# Substitutions in a minibinder against a halobacterial cupin

The target is a cupin type-2 domain-containing protein from Halobacteria, or possibly one domain of it.

Target sequence: MEEVPQAACETVEAVDGVHLTQMAVGEEMSVQQFHIDPGAAVPEHSHRHEQVGYVVKGTFTFHVNGEEYVIGPGDSYVVPSEEPHEARNDGEEPVRGIDVFSPPRPNPDWQD

Starting binder: MRSSVNEEILERFLETLFDNMERKGAEGPAALRRYYLALMMLFGIDSEEEAKRIFMEFIRRKRAQ

All structures and binding effects here are predictions; none of these binders has been made or tested.

## Trial 1: F13E, K24L, M41I

In the starting binder, F13 rests against target P43 and K24 forms a salt bridge with target D16. Binder M41 lies among target V12, L20, T21, Q22, Q32 and P108, its backbone hydrogen-bonded to Q32 and R105. With all three replaced, the variant comes out far behind in the prediction and has no reliable placement. Branched isoleucine may fit poorly where flexible methionine reaches, but the lost ring and charge could also matter.

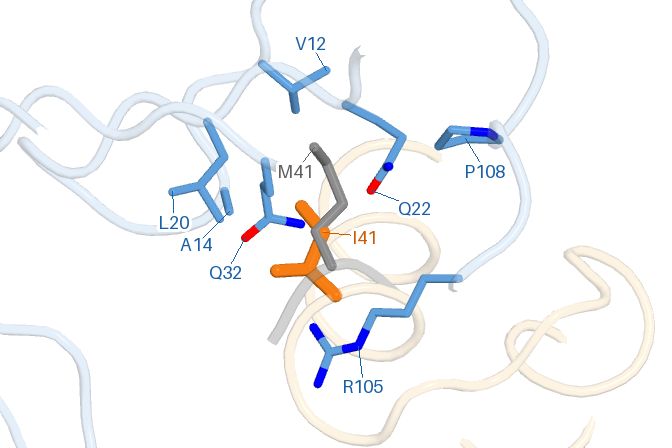
M41I overlaid on the earlier pose near target V12, L20 and Q32, with the old side chain gray, the new one orange and target residues blue. The close-ups each come from a single predicted structure, whose polar contacts are dashed; only those that persist from model to model count as bonds in the text.

## Trial 2: I9R, F43T, D46W

Binder I9 touches target E44, H45 and P84, F43 lies against H45 and S46, and D46 pairs with R48. These substitutions are expected to hurt badly. No dependable complex emerges, perhaps because a compact hydrophobic contact and a salt bridge disappear together.

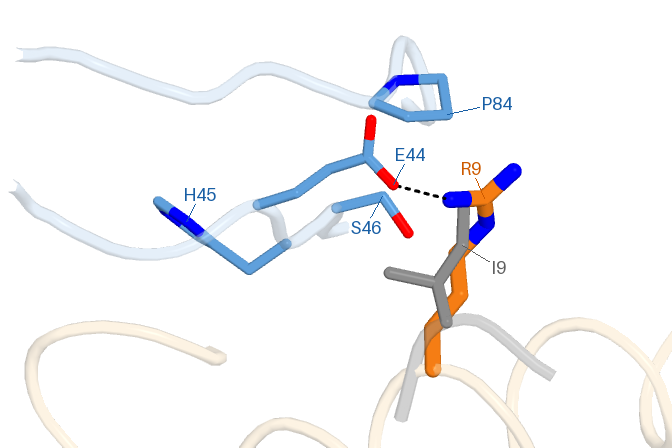
I9R beside target E44, H45, S46 and P84.

## Trial 3: A38G, L42E, F43Y

On the binder's second helix, A38 meets target A14, L42 contacts L20 and V42, and F43 meets H45 and S46. The prediction puts the variant far behind, without a settled pose. Burying glutamate among hydrophobic residues is probably costly, and glycine may loosen the helix.

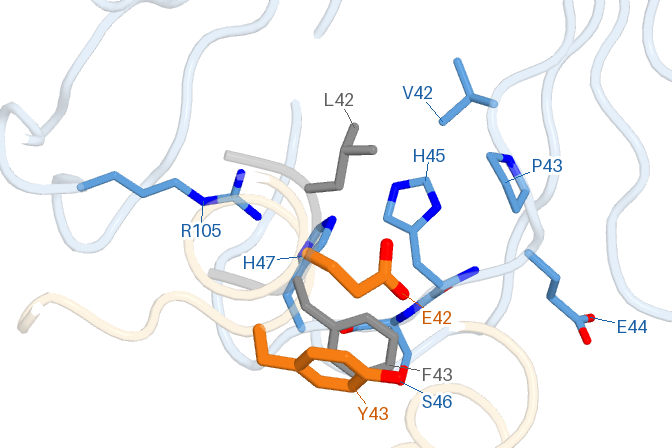
L42E and F43Y overlaid on the earlier pose near target V42, H45 and S46.

## Trial 4: N20Q, A38L, F43M

Binder N20 hydrogen-bonds to target D16, while A38 touches A14 and F43 touches H45 and S46. Replacing them leaves the prediction about level, and the starting design remains the incumbent. Q20 bonds to the backbone of target A14 and to D16, L38 extends to W110, and M43 keeps H45. Losses elsewhere, including binder R34's salt bridge to target D16, may offset the gains.

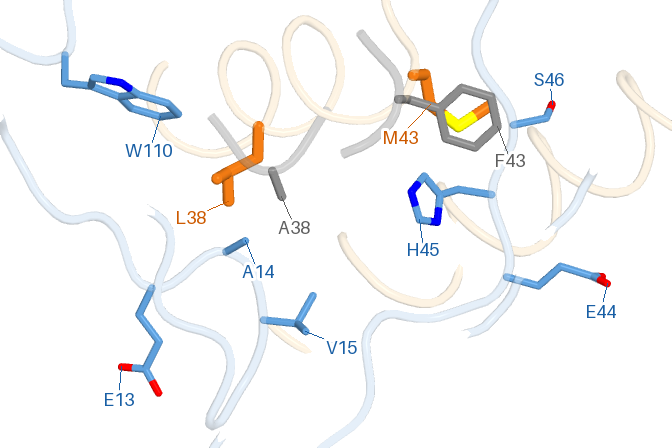
F43M and A38L near target A14, H45 and W110.

## Trial 5: I9R, N20Q, R34K

Binder I9 sits against target E44, H45 and P84, and N20 bonds to D16. Binder R34 engages both target D16 and the backbone of E13. This set comes out behind in the prediction, with its placement uncertain. Since N20Q was tolerated in trial 4, suspicion falls on I9R or on R34K, as lysine has less hydrogen-bonding capacity than arginine.

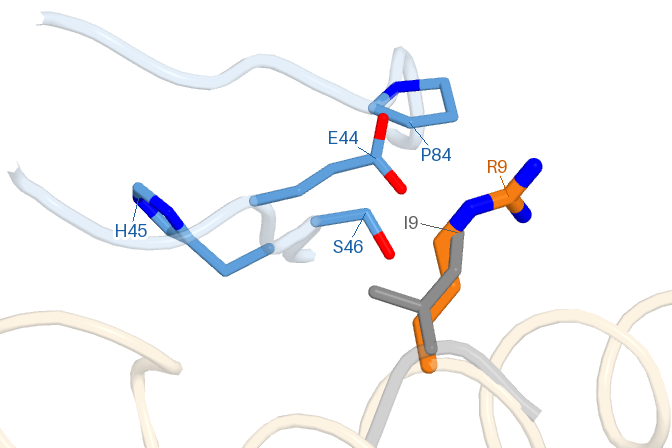
I9R next to target E44, H45 and P84.

## Trial 6: V5E, L42I, F43S

Binder V5 has no lasting partner. L42 contacts target L20 and V42, with a backbone hydrogen bond to R105, and F43 covers H45 and S46. The variant comes out ahead in the prediction and becomes the incumbent. I42 keeps leucine's contacts and adds target A14, V15 and H45, whereas E5 and S43 only graze the surface. Isoleucine may fit better once the neighboring ring is gone, though no substitution is isolated.

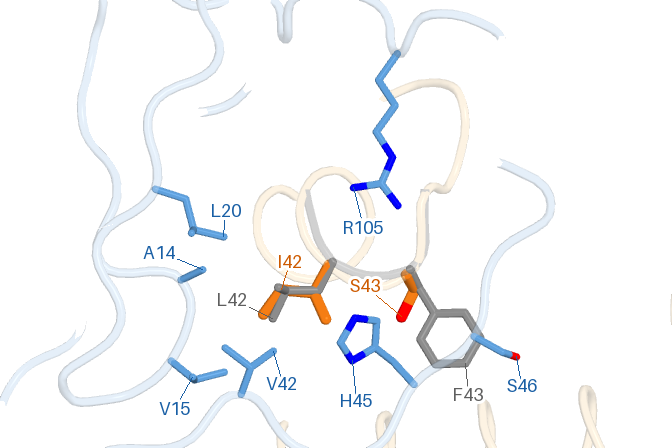
L42I and F43S among target A14, V15, L20, V42 and H45.

## Trial 7: E5R, T16Y, S43A

All three old binder residues are marginal: E5 brushes target P84, T16 brushes P43, and S43 skims S46, H47 and R105. The substitutions are expected to help, and all pass into a new incumbent. R5 hydrogen-bonds to target N65 and lies against P84, while Y16 covers V15 and P43. These longer side chains plausibly extend the interface; A43 remains peripheral but may steady its helix.

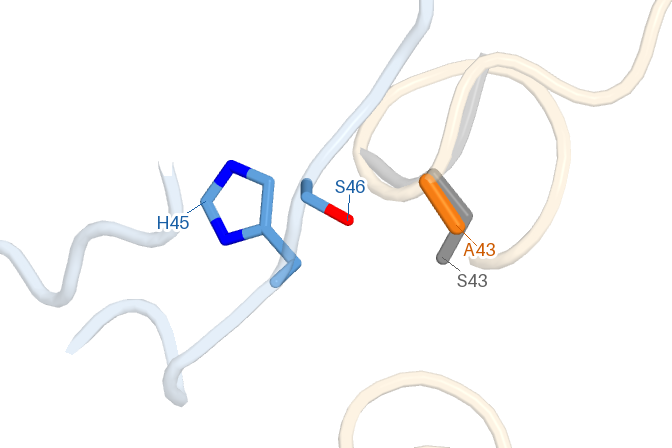
S43A beside target H45 and S46.

## Trial 8: R5E, L14G, Y16H

Binder R5 holds target N65 and P84, Y16 spans V15 and P43, and L14 makes no regular target contact. Here the prediction falls far behind the incumbent. E5 loses the N65 bond and H16 retains only P43. Glycine within the first helix may also weaken the fold, so the damage need not all be at the interface.

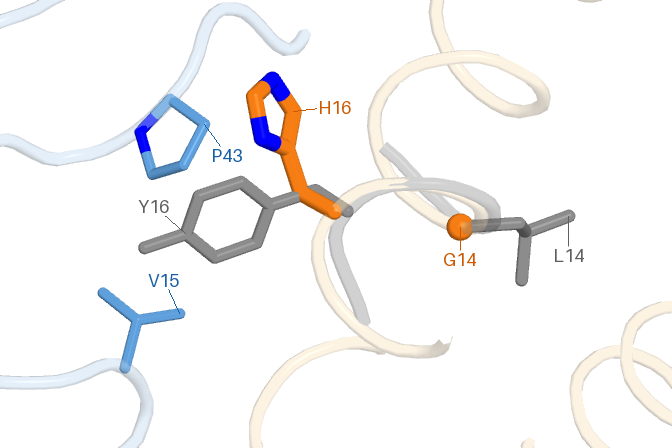
Y16H and L14G with target V15 and P43.

## Trial 9: Y16F, I42S, D46N

Binder Y16 lies over target V15 and P43, I42 nestles among A14, V15, L20, V42 and H45, and D46 pairs with R48. A large penalty is predicted, and the binder finds no clear position. Phenylalanine preserves the ring, so likelier causes are serine's inability to fill the hydrophobic site and asparagine's lack of charge.

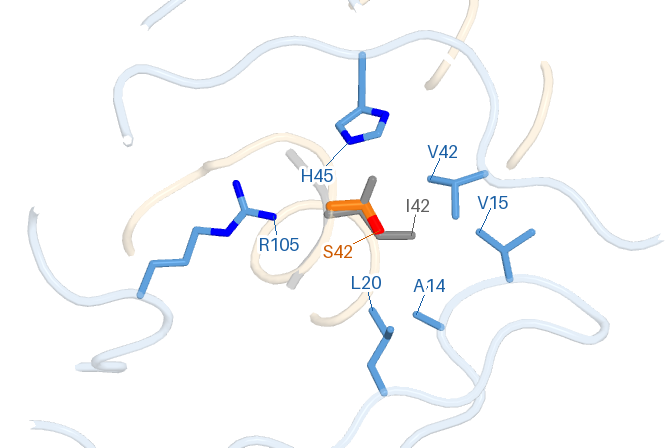
I42S amid target A14, V15, L20, V42 and H45.

## Trial 10: N6E, N20D, L37R

Binder N6 and N20 hydrogen-bond to target E82 and D16, respectively, and L37 contacts V12 and P108. The variant is expected to do about as well as the incumbent, which stays. E6 and D20 now sit near like charges, but R37 gains a salt bridge to target E10 and touches V12 and W110. That attraction may balance the repulsion, or the repulsion may simply be mild.

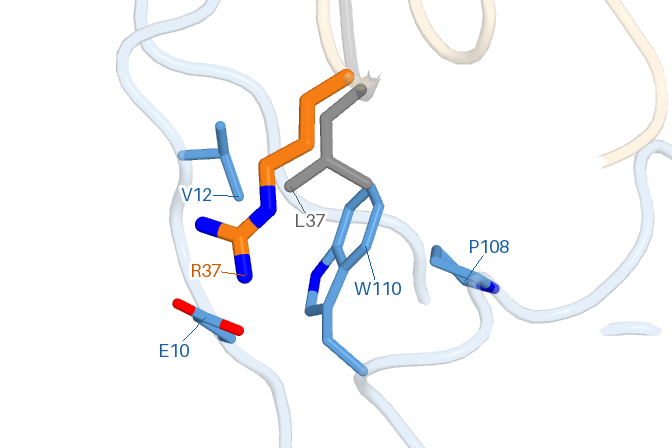
L37R near target E10, V12, P108 and W110.

## Trial 11: N6H, L17F, D46P

Binder N6 bonds to target E82, L17 grazes V15, and D46 forms the salt bridge to R48. Together the substitutions are expected to hurt greatly. H6 bonds to target S46 and E82, and F17 leans on V15, but P46 merely brushes P106. The missing salt bridge, a constrained loop or binder I42's lost contact with V15 could be responsible.

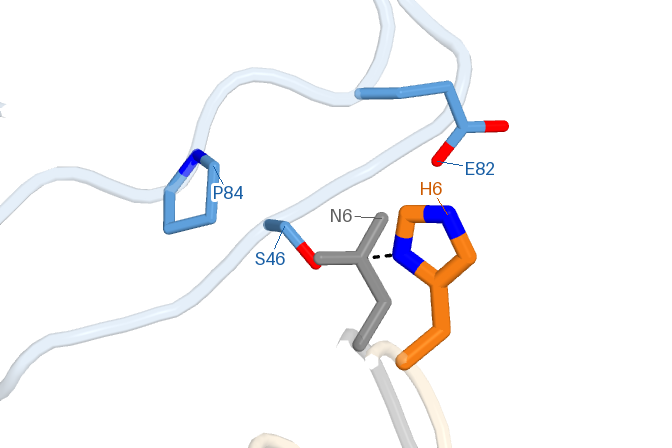
N6H beside target S46, E82 and P84.

## Trial 12: Y16V, N20D, K52R

Binder Y16 contacts target V15 and P43, N20 bonds to D16, and K52, on the third helix, has no consistent partner. The prediction hardly moves, and the incumbent is retained. V16 keeps only P43, D20 faces the like-charged D16, and R52 stays unengaged. Neither the tyrosine ring nor the asparagine's bond appears essential.

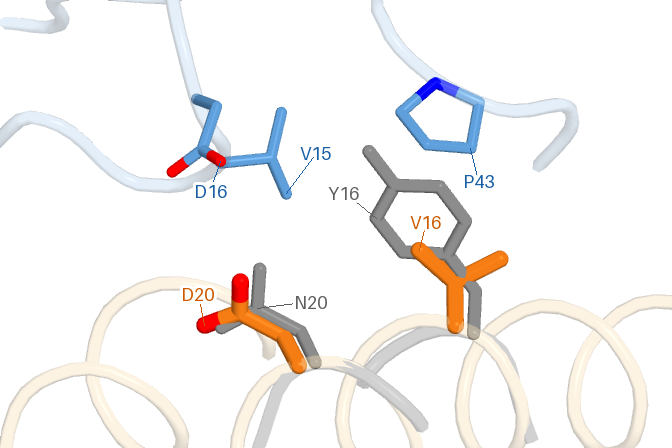
Y16V and N20D near target V15, D16 and P43.

## Trial 13: I42K, A43N, G44S

Binder I42 occupies the site around target L20 and V42, while A43 and the loop residue G44 skim H47 and R105. This variant trails far behind in the prediction and cannot be placed with confidence. Lysine probably suits the hydrophobic site poorly, and the turn may need glycine's backbone freedom.

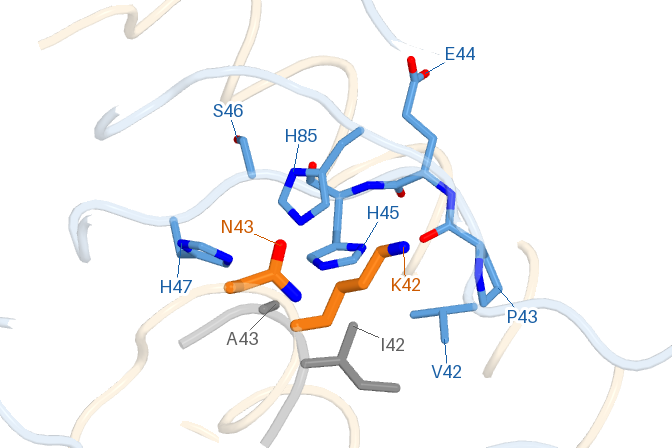
I42K and A43N overlaid on the earlier pose near target V42, H45 and H47.

## Trial 14: F13K, A38W, I42V

Binder F13 touches target P43, A38 touches A14, and I42 reaches L20, V42 and their neighbors. The combination is expected to hurt severely, leaving the pose unresolved. Although leucine was accommodated at position 38, tryptophan may be too bulky. The other substitutions both reduce hydrophobic surface and could contribute.

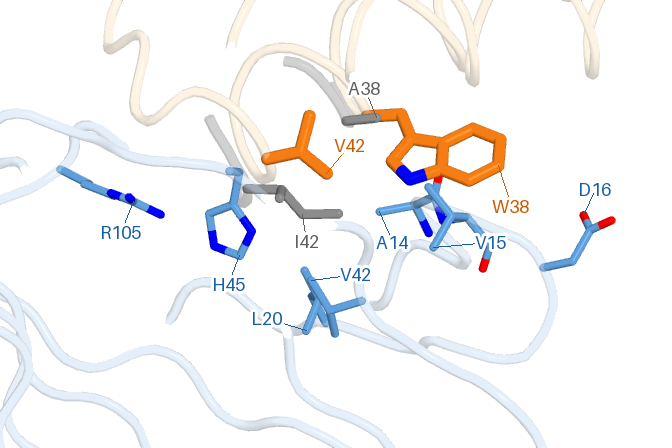
I42V and A38W overlaid on the earlier pose near target A14, V15, L20 and V42.

## Trial 15: R34Y, L37K, M41I

Binder R34 engages target E13 and D16, L37 contacts V12 and P108, and M41 stretches from V12 and L20 to T21, Q22 and Q32. The variant finishes far behind in the prediction. Y34 hydrogen-bonds to target D16 without a salt bridge, and K37 shifts to W110. I41 loses T21, Q22 and Q32, which suggests that methionine's reach matters.

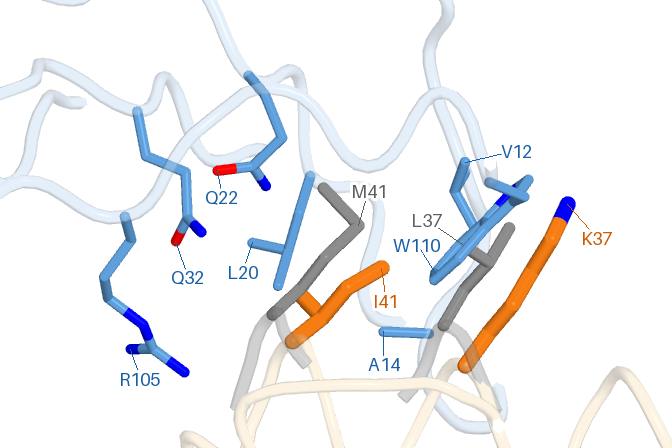
M41I and L37K with target V12, L20, Q22, Q32 and W110.

## Trial 16: R5I, K24R, A38P

Binder R5 contacts target N65 and P84, K24 pairs with D16, and A38 sits against A14. The predicted result is far behind the incumbent. R24 preserves the salt bridge and P38 touches target A14 and V15, but I5 disengages. Proline probably distorts the second helix, consistent with binder R34 losing its bond to target E13.

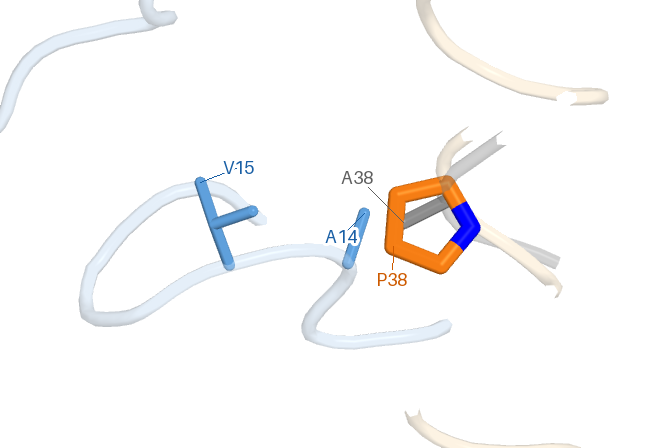
A38P against target A14 and V15.

## Trial 17: F13Y, R34K, G44T

Binder F13 meets target P43, R34 bridges E13 and D16, and G44 passes close to H47, H49 and R105. The substitutions are expected to hurt heavily, and no credible pose results. Threonine may strain the turn, and lysine may not sustain arginine's bonds, but there are no contacts from which to judge.

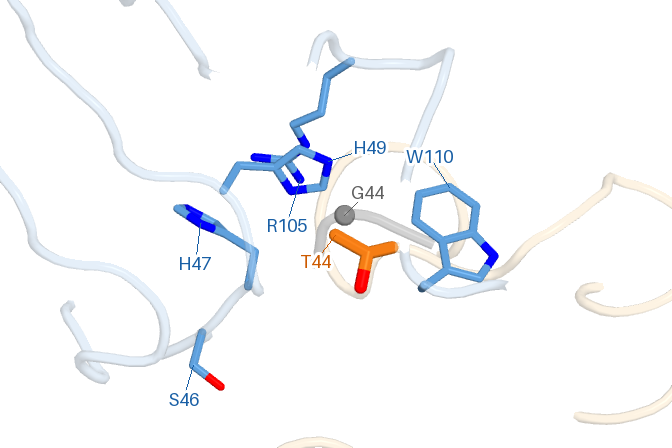
G44T near target S46, H47, H49 and R105.

## Trial 18: R5L, R33M, R34Q

Each old residue is a binder arginine: R5 bonds to target N65, R33 pairs with E10, and R34 engages E13 and D16. Exchanging them puts the design far behind in the prediction. L5 and Q34 keep only glancing contacts, and M33 has none that persists. Removing so much positive charge is probably costly against this acidic target.

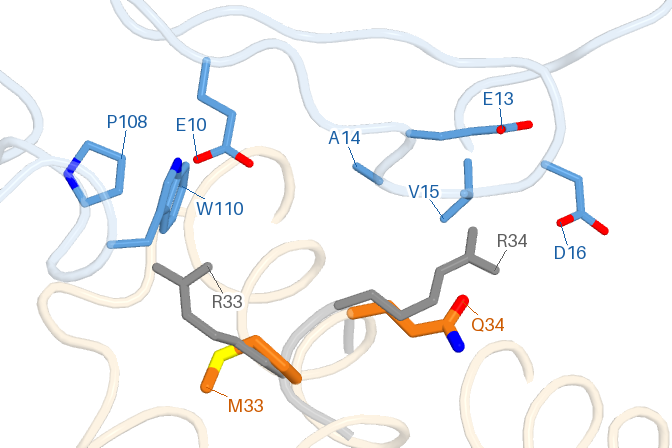
R34Q and R33M near target E10, E13 and D16.

## Trial 19: N6Q, I9V, M56D

Binder N6 hydrogen-bonds to target E82, I9 contacts E44, H45 and P84, and M56 has no stable target partner. Little change is predicted, so the incumbent stands. Q6 touches E82 without the hydrogen bonds, V9 retains H45 and P84, and D56 remains unengaged. A smaller branched hydrophobe seems sufficient at position 9.

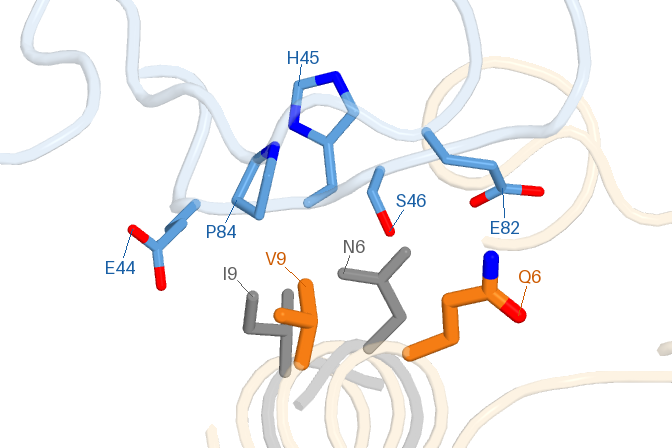
I9V and N6Q beside target E44, H45, E82 and P84.

## The final design and what the target wants

The best design is that of trial 7, carrying V5R, T16Y, L42I and F43A. It comes out far ahead of the start in the prediction, with a confidently modelled interface.

Final binder: MRSSRNEEILERFLEYLFDNMERKGAEGPAALRRYYLALMMIAGIDSEEEAKRIFMEFIRRKRAQ

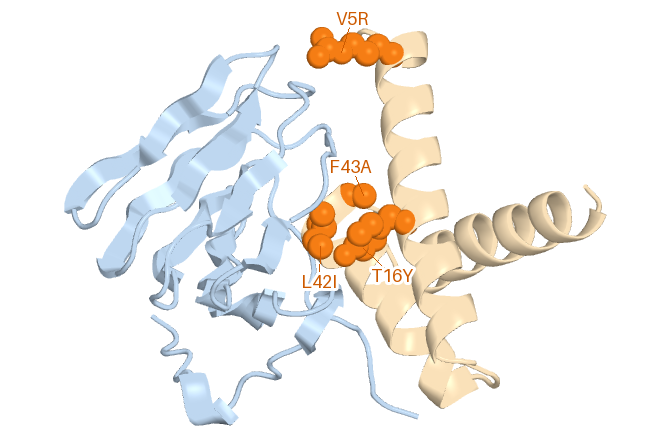
The final complex, with the target pale blue, the binder pale orange and side chains that differ from the start as orange spheres.

Because substitutions came in groups, the preferences at single positions are inferences. The predictions favor a hydrophobic center on the binder's second helix, with methionine at 41 reaching target V12, L20, Q22 and Q32, and isoleucine at 42 meeting A14, V15, L20, V42 and H45. Alanine suits binder positions 38 and 43. On the first helix, they favor isoleucine or valine at 9, against target H45 and P84, and phenylalanine at 13, against P43. Tyrosine at 16 covers target V15 and P43, though valine is tolerated.

Around this center they favor complementary polar groups: binder R33 opposite target E10, K24 and R34 opposite D16, D46 opposite R48, and R5 reaching N65. Binder positions 6 and 20 appear more forgiving, and 37 can take arginine. The predictions argue against charged or small polar residues at 42, arginine at 9, isoleucine at 41, glycine or proline within the helices, and replacement of the binder's F13, R34, G44 or D46.